A leucine on a helix, flanked along the chain by a lysine and a short run of polar residues, gives this binding site its character. The target is a glucosamine/galactosamine-6-phosphate isomerase domain-containing protein from Bacteroidota, and the binder is a nanobody of 118 residues. All structures and binding outcomes here are computed, not measured.

Target sequence: MRIIEFEEIYQMGQKAFSIVMDEIEHNPQLLLCAATGSSPLPLYRNLAEEAKKRTALFEQLRIIPLDEWVGLPSSKGSCNAFLQKHILRPLMVAQQRYFPFNLETENLEEECLRIQAMVKEQGPIDLCILGLGKNGHLGFNEPANELQPHCHIADLTMESQQHSMIMDASTKPTRGITLGIQDILSSRRILLMVSGSGKEEAKKQLLSTEINPQCPASLLWKHDNVDCLVVRQN

Starting nanobody: EVQLLESGGGEVQPGGSLRLSCAASGFTFSYYLMHWYRQAPGKQREWVSTILPSGLAVYAESVKGRFTISRDNAKNTLYLQMSSLRAEDTAVYYCARVEEGRGGEKVWGQGTLVTVKP

Co-folded model of the target and the binder:
């Protein structure tokens, strides 16, 4: 794991942008697994600005989400809405190159199996963009004695239920669908972006290099190609 | 060949202080995170502290406020300043570096014994 520290979030976004551009230029059909949230947002804004200059640059890009809320009363605040707004539309990625979760199904277990098969067919994931949860979670892979290897339905912690994206929802979701820890670890390259307040304990657990499923991010030490970009002022 | 050589261990009274050193060779020291671990008799090796190339440090709760990790990149040397020592700090102390391309495995020094008298 390569760890790079920044004073400001925009500097982290610039470094993340250079990493992502290098990957896309070497592999225009790159399969990008994209997290939502405030940490990766400067990266996505930089990609959007580049797309204005080089209109065809991202046309072959393929996108999968990391996770999605289950039972959200409207699409507003969803991970799908975030990715549509900040990635798909600005980068002009065609919808047939986007592989979202289908939560209109009555059978979420079948949807997990469908996603697992899709990741196998489309994969490997070339680049996985992650944020760090305050408790060390990745996507909705929450602290546990044993982490789920593949796509599954997770019960959310109270921390995850208080996420800013869903604070205005009339009914807060208690579950999410997520790629599993082995799906993440099977990515060719992982970009972990760490910013915002309350991350001190999770950063300490990560930097100890102790692998513990009670800190899901610590499993990233098993991966040989991780960039960890950290804003010092949390 | 990566080599890590700890020194500065010994016997100390409760509440006393010791300074551990780790001389590093065989790699570009200034590029790497460096760690201190310890192993008490009959226990598993436990993480004590980590220091980044920048000097940013993190500590286990059991030592926070009593131990200070530092590094001298010009001398390729890692330090652990221990103060307010307690009987439970009795252990063999190891410096470590993560071995690249080995799934988070570490290169270890030989260790230095710290004994806090009862």
């Amino acid at each position: 794991m390569r760890i790079i520290e920044f004073e400001e979030i925009y500097q982290m976004g610039q470094k993340a942008f250079s990493i992502v551009m290098d990957e896309i230029e070497h592999n225009p059909q790159l399969l990008l697994c994209a997290a939502t949230g405030s940490s990766p947002l400067p990266l996505y804004r930089n990609l959007a600005e580049e797309a204005k200059k080089r209109t065809a640059l991202f046309e072959q890009l393929r996108i999968i989400p990391l996770d999605e809320w289950v039972g959200l009363p409207s699409s507003k605040g969803s991970c799908n809405a975030f990715l549509q707004k900040h990635i798909l539309r600005p980068l002009m990625v065609a919808q047939q190159r986007y592989f979202p979760f289908n939560l209109e199904t009555e059978n979420l277990e079948e949807e997990c199996l469908r996603i697992q098969a899709m990741v196998k067919e489309q994969g490997p994931i070339d680049l996985c963009i992650l944020g760090l949860g305050k408790n060390g979670h990745l996507g909705f892979n929450e602290p546990a004695n044993e982490l789920q290897p593949h796509c599954h339905i997770a019960d959310l912690t109270m921390e995850s239920q208080q996420h800013s994206m869903i604070m205005d929802a009339s009914t807060k979701p208690t579950r999410g669908i997520t790629l599993g820890i082995q799906d993440i670890l099977s990515s060719r390259r992982i970009l972990l972006m760490v910013s915002g307040s309350g991350k001190e304990e999770a950063k300490k657990q990560l930097l100890s290099t102790e692998i513990n499923p009670q800190c899901p991010a610590s499993l990233l030490w098993k991966h040989d190609n991780v960039d960890c970009l950290v804003v010092r002022q949390n | 060949e990566v080599q890590l050589l700890e020194s500065g261990g010994g016997e100390v009274q409760p509440g006393g202080s010791l300074r551990l050193s780790c001389a590093a060779s065989g790699f570009t020291f200034s590029y790497y995170l460096m760690h201190w671990y310890r192993q008490a008799p009959g226990k598993q090796r436990e993480w004590v502290s980590t220091i980044l190339p920048s000097g940013l440090a993190v500590y286990a709760e059991s030592v926070k406020g009593r131990f200070t990790i530092s590094r001298d990149n010009a001398k390729n040397t890692l330090y652990l300043q221990m103060s307010s020592l307690r009987a439970e700090d009795t252990a063999v102390y190891y410096c470590a570096r993560v071995e690249e391309g080995r799934g988070g495995e570490k290169v270890w020094g030989q260790g230095t014994l710290v004994t806090v008298k009862p």

Numbering runs sequentially along each chain and follows no antibody scheme. In the starting model, the binder's CDR2 loop covers that leucine, Leu207, its framework meets the target's Lys204 and Ser208 through Glu210, and CDR3 reaches the target's Trp221. Each step makes one replacement in the template, the best design so far.

The binder's Gly101, in CDR3, only grazes the target's Asp224. If G101N were made, would binding suffer?

Prediction: No, it would hold steady, and the template stays as it is. Asparagine could form hydrogen bonds, but it too merely brushes Asp224.

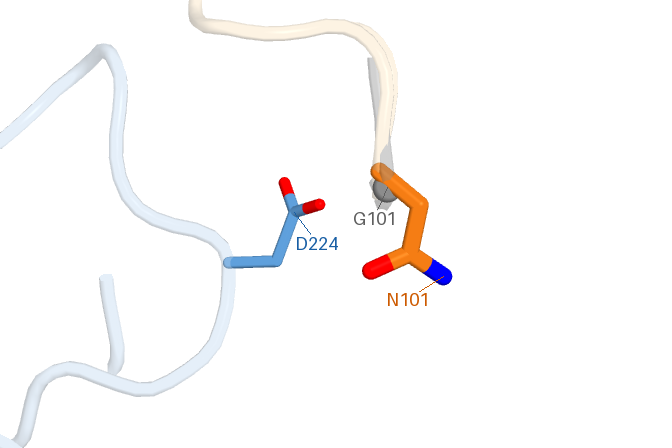
G101N beside the target's Asp224, with the old side chain in gray, the new one in orange and target residues in blue. Dashes in these pictures mark polar contacts in a single prediction; a bond that most other predictions lack is treated as absent in the text.

The binder's Ser30, in CDR1, has no lasting contact with the target. Which binds more strongly, S30D or the template?

Prediction: Neither; they look equivalent, so serine stays. The aspartate finds no steady partner either.

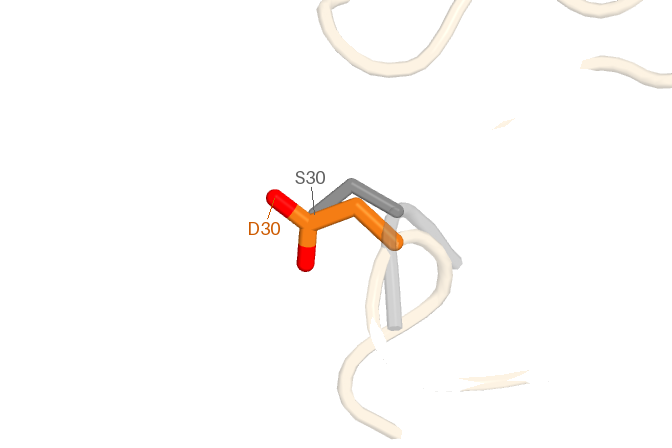
S30D, with no target residue near enough to draw.

The binder's Lys106, in CDR3, hydrogen-bonds to the target's Thr209. What is the binding verdict on K106H?

Prediction: Unfavorable, with far weaker binding expected. The variant cannot be placed reliably on the target. Histidine is shorter and less flexible than lysine, so it may fail to reach Thr209.

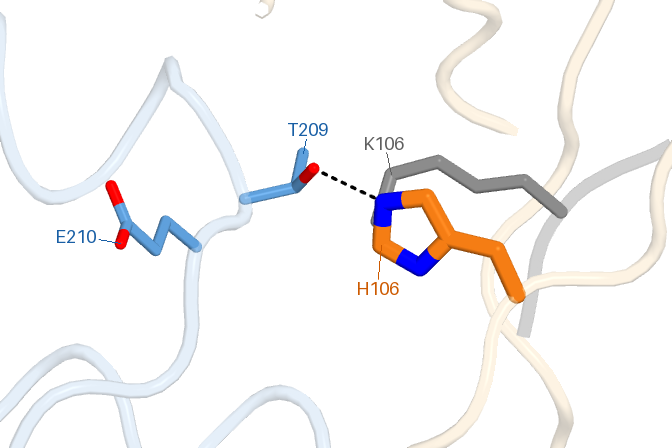
K106H with the target's Thr209 and Glu210.

Back at the binder's Gly101, on the fringe of the target's Asp224, could G101H cost some grip?

Prediction: No, the modelled grip stays as before, and glycine is retained. His101 rests against Asp224 and adds a backbone hydrogen bond to it, a reminder that new contacts need not bring a gain.

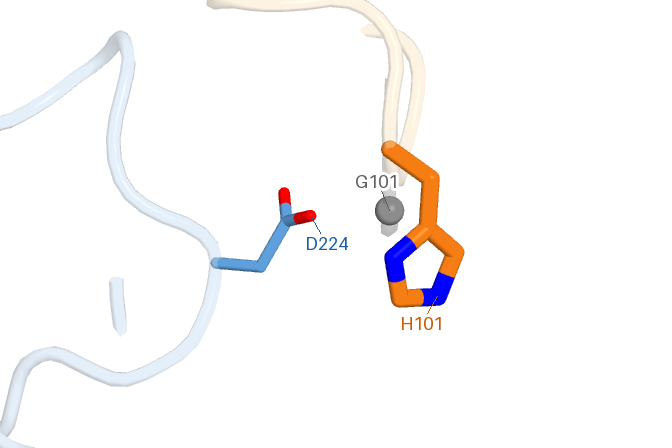
G101H beside the target's Asp224.

K106E reverses the charge of the binder lysine that bonds to the target's Thr209. Is it a neutral change for binding?

Prediction: No, it is computed to be detrimental, and no dependable pose emerges. The target's nearby Glu210 may repel glutamate. Since histidine also fails here, lysine's reach and positive charge probably both matter.

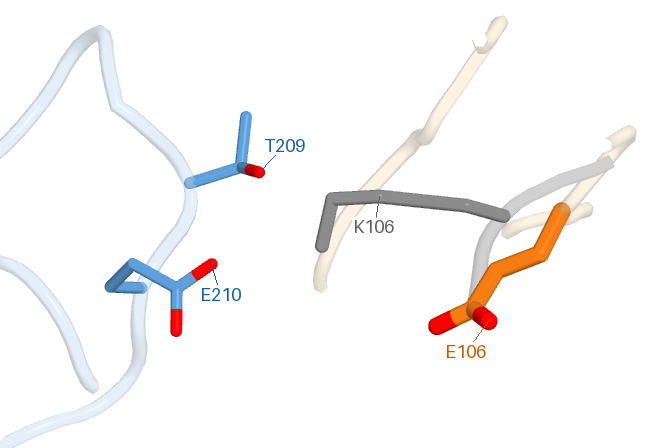
K106E laid onto the template's pose, with the target's Thr209 and Glu210.

The binder's Tyr59, in CDR2, makes glancing contact with the target's Lys204. Does binding get worse or better with Y59W?

Prediction: Most likely neither, and the template is unchanged. The larger ring still only skims Lys204, so its extra surface seems to go unused.

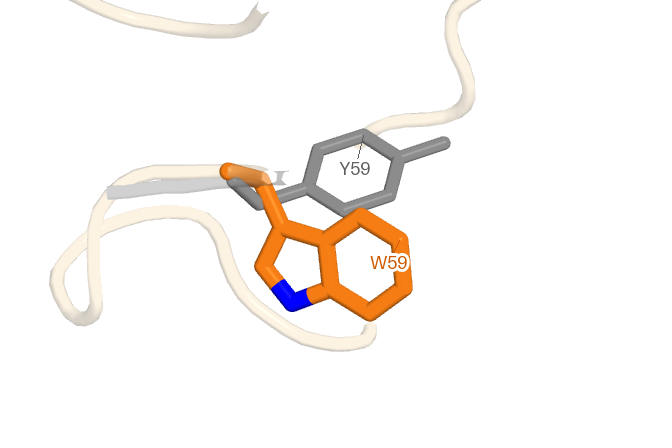
Y59W, with no target residue within drawing distance.

The binder's Arg102, in CDR3, hardly meets the target's Asp224. If R102K were made, would binding suffer?

Prediction: No, binding is expected to improve, and R102K enters the template. Lysine keeps the positive charge and the same marginal touch on Asp224, so the contacts do not explain the gain.

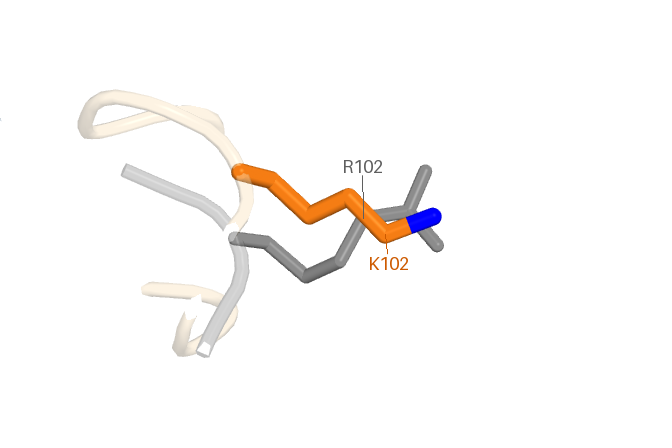
R102K, with no target residue close enough to show.

Next door, the binder's Gly103 lightly brushes the target's Ile211, Trp221 and Lys222. Which binds more strongly, G103R or the template?

Prediction: The template appears stronger. Arg103 forms a salt bridge with the target's Asp224, lies against Lys222 and hydrogen-bonds to that lysine's backbone, but the binder's Val98 loses its contact with Trp221. The bulky replacement may shift the loop, trading nonpolar packing for less valuable polar contacts.

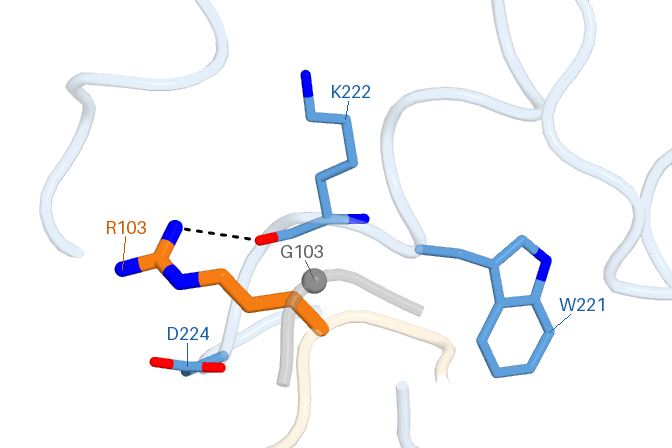
G103R with the target's Trp221, Lys222 and Asp224.

In the template, that same Val98 of CDR3 nestles against the target's Thr209 and Trp221. What is the verdict on V98I?

Prediction: Unfavorable, with much weaker computed binding and no trustworthy pose. Isoleucine adds just one carbon, which suggests a space that valine already fills.

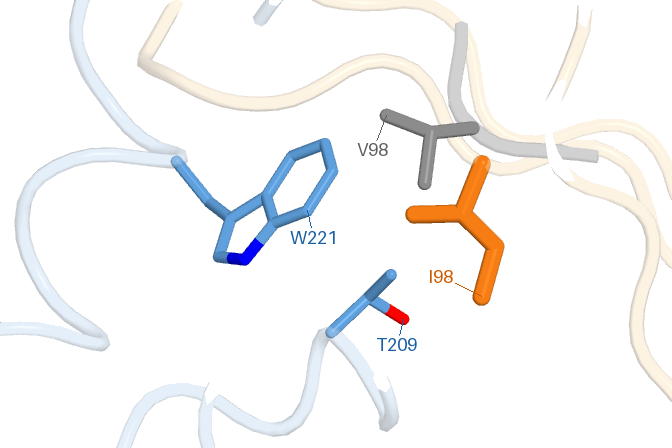
V98I laid onto the template's pose, with the target's Thr209 and Trp221.

The binder's Val58, in CDR2, sits against the target's Lys204 and Leu207. Could V58W cost the binder some of its grip?

Prediction: Yes, the modelled grip loosens sharply, and the binder's placement becomes uncertain. Tryptophan is probably too large to fit against this helix.

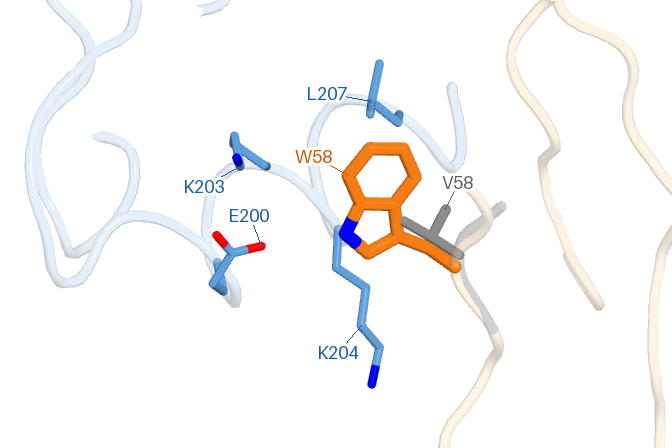
V58W with the target's Glu200, Lys203, Lys204 and Leu207.

The binder's Leu52, also in CDR2, leans on the target's Glu5 and Leu207. Is L52K a neutral change?

Prediction: No, it is computed to be severely detrimental, leaving no credible pose. Lysine could in principle pair with Glu5, but putting a charge where leucine meets leucine likely costs more than that would repay.

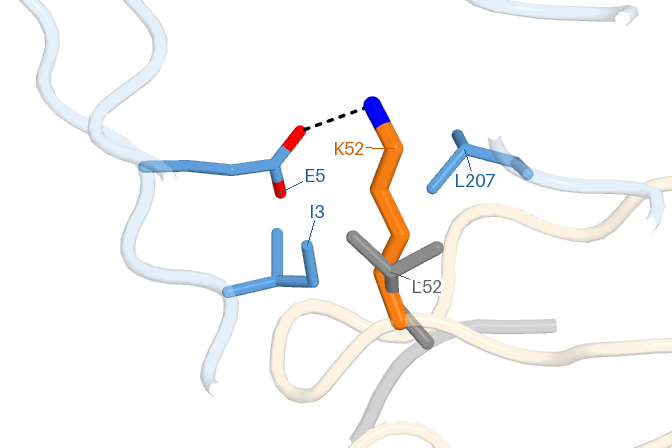
L52K with the target's Ile3, Glu5 and Leu207.

V58T keeps roughly the shape of the binder valine that touches the target's Lys204 and Leu207. Does binding get worse or better?

Prediction: Far worse, most likely, with no settled pose. Threonine swaps a methyl for a hydroxyl. Taken with the tryptophan result, this suggests that the position needs a side chain both compact and nonpolar.

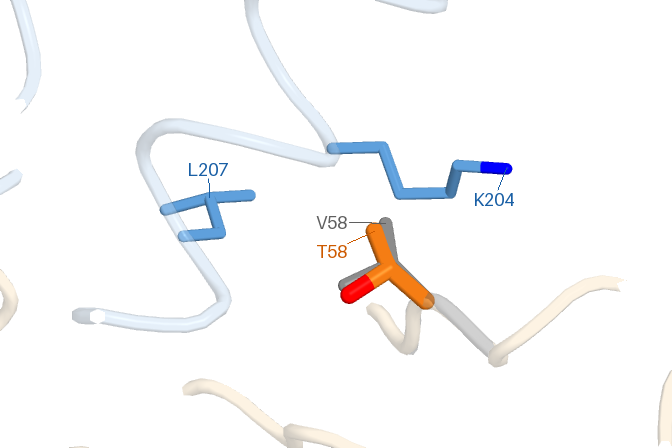
V58T laid onto the template's pose, with the target's Lys204 and Leu207.

The binder's Tyr31, in CDR1, makes no consistent contact with the target. Would binding suffer with Y31D?

Prediction: No, it is expected to improve, and Y31D joins R102K in the template. Asp31 has no steady partner either, so the contacts leave this gain unexplained.

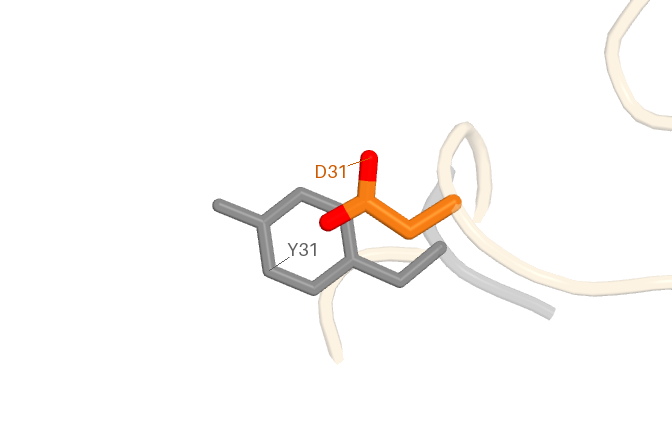
Y31D, with no target residue near enough to appear.

The binder's Thr50, in CDR2, presses on the target's Leu207 and hydrogen-bonds to its backbone. Which binds more strongly, T50H or the template?

Prediction: The template, by a wide computed margin. The variant has no reliable pose. A histidine ring probably cannot reproduce threonine's hydrogen bond without crowding the helix.

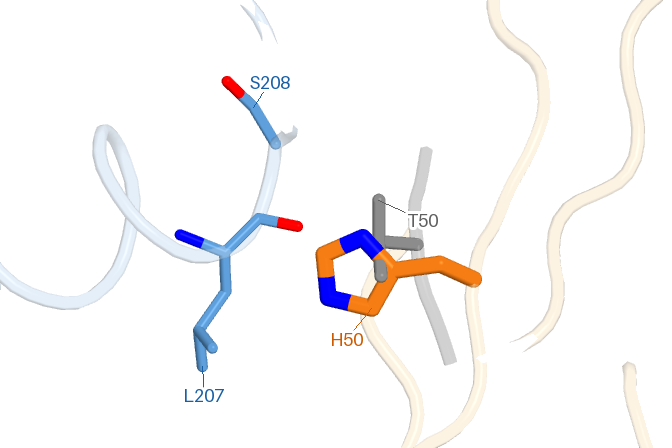
T50H with the target's Leu207 and Ser208.

The binder's Leu56, in CDR2, lies against the target's Glu5. What is the binding verdict on L56F?

Prediction: Favorable, with stronger binding expected, so L56F enters the template. Phe56 rests on the target's Leu207 instead, and that nonpolar neighbor plausibly suits a hydrophobic side chain better than the charged Glu5 does.

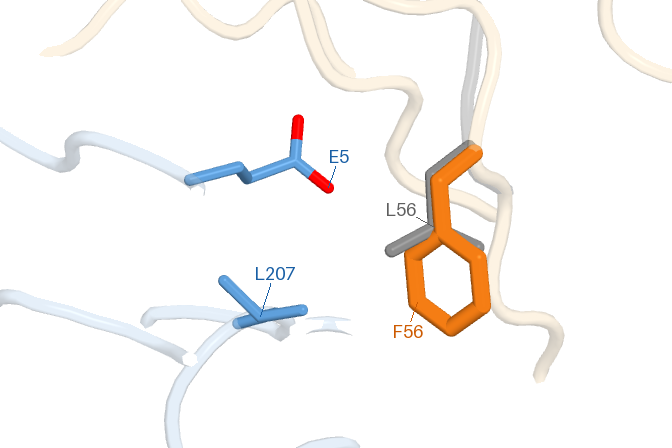
L56F with the target's Glu5 and Leu207.

The best design overall carries Y31D, L56F and R102K. It is predicted to bind far better than the starting nanobody, although its modelled interface is only moderately certain.

Final nanobody: EVQLLESGGGEVQPGGSLRLSCAASGFTFSDYLMHWYRQAPGKQREWVSTILPSGFAVYAESVKGRFTISRDNAKNTLYLQMSSLRAEDTAVYYCARVEEGKGGEKVWGQGTLVTVKP

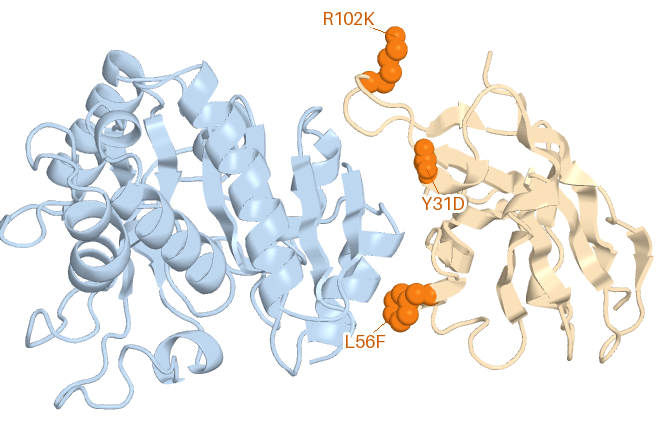
The whole final complex, with the target in pale blue, the binder in pale orange and the side chains of Y31D, L56F and R102K as orange spheres.

Against this target, the predictions favor a close nonpolar fit around its Leu207. The binder supplies this with leucine at 52, an aromatic ring at 56 and compact valine at 58, while the small Thr50 bonds to the helix backbone. In CDR3, they favor valine at 98 against the target's Thr209 and Trp221, glycine over arginine at 103, and a long, positive lysine at 106 reaching Thr209. The binder's Asp31 and Lys102 are also preferred, for reasons the contacts do not reveal.

Other modelled contacts persist from start to finish but go untested. The binder's Tyr37 and Trp47 engage the target around Ser208 and Glu210, its Glu61 pairs with the target's Lys204, and its Gly104 bonds backbone to backbone with the target's Trp221. Its Leu33 and Ser54 meet the target's Ile3 and Glu5, respectively.

The predictions argue against extra bulk at binder positions 50, 58 and 98, charge at 52, polarity at 58, and histidine or glutamate at 106. They also discourage gaining polar contacts near the target's Asp224 at the expense of packing against its Trp221.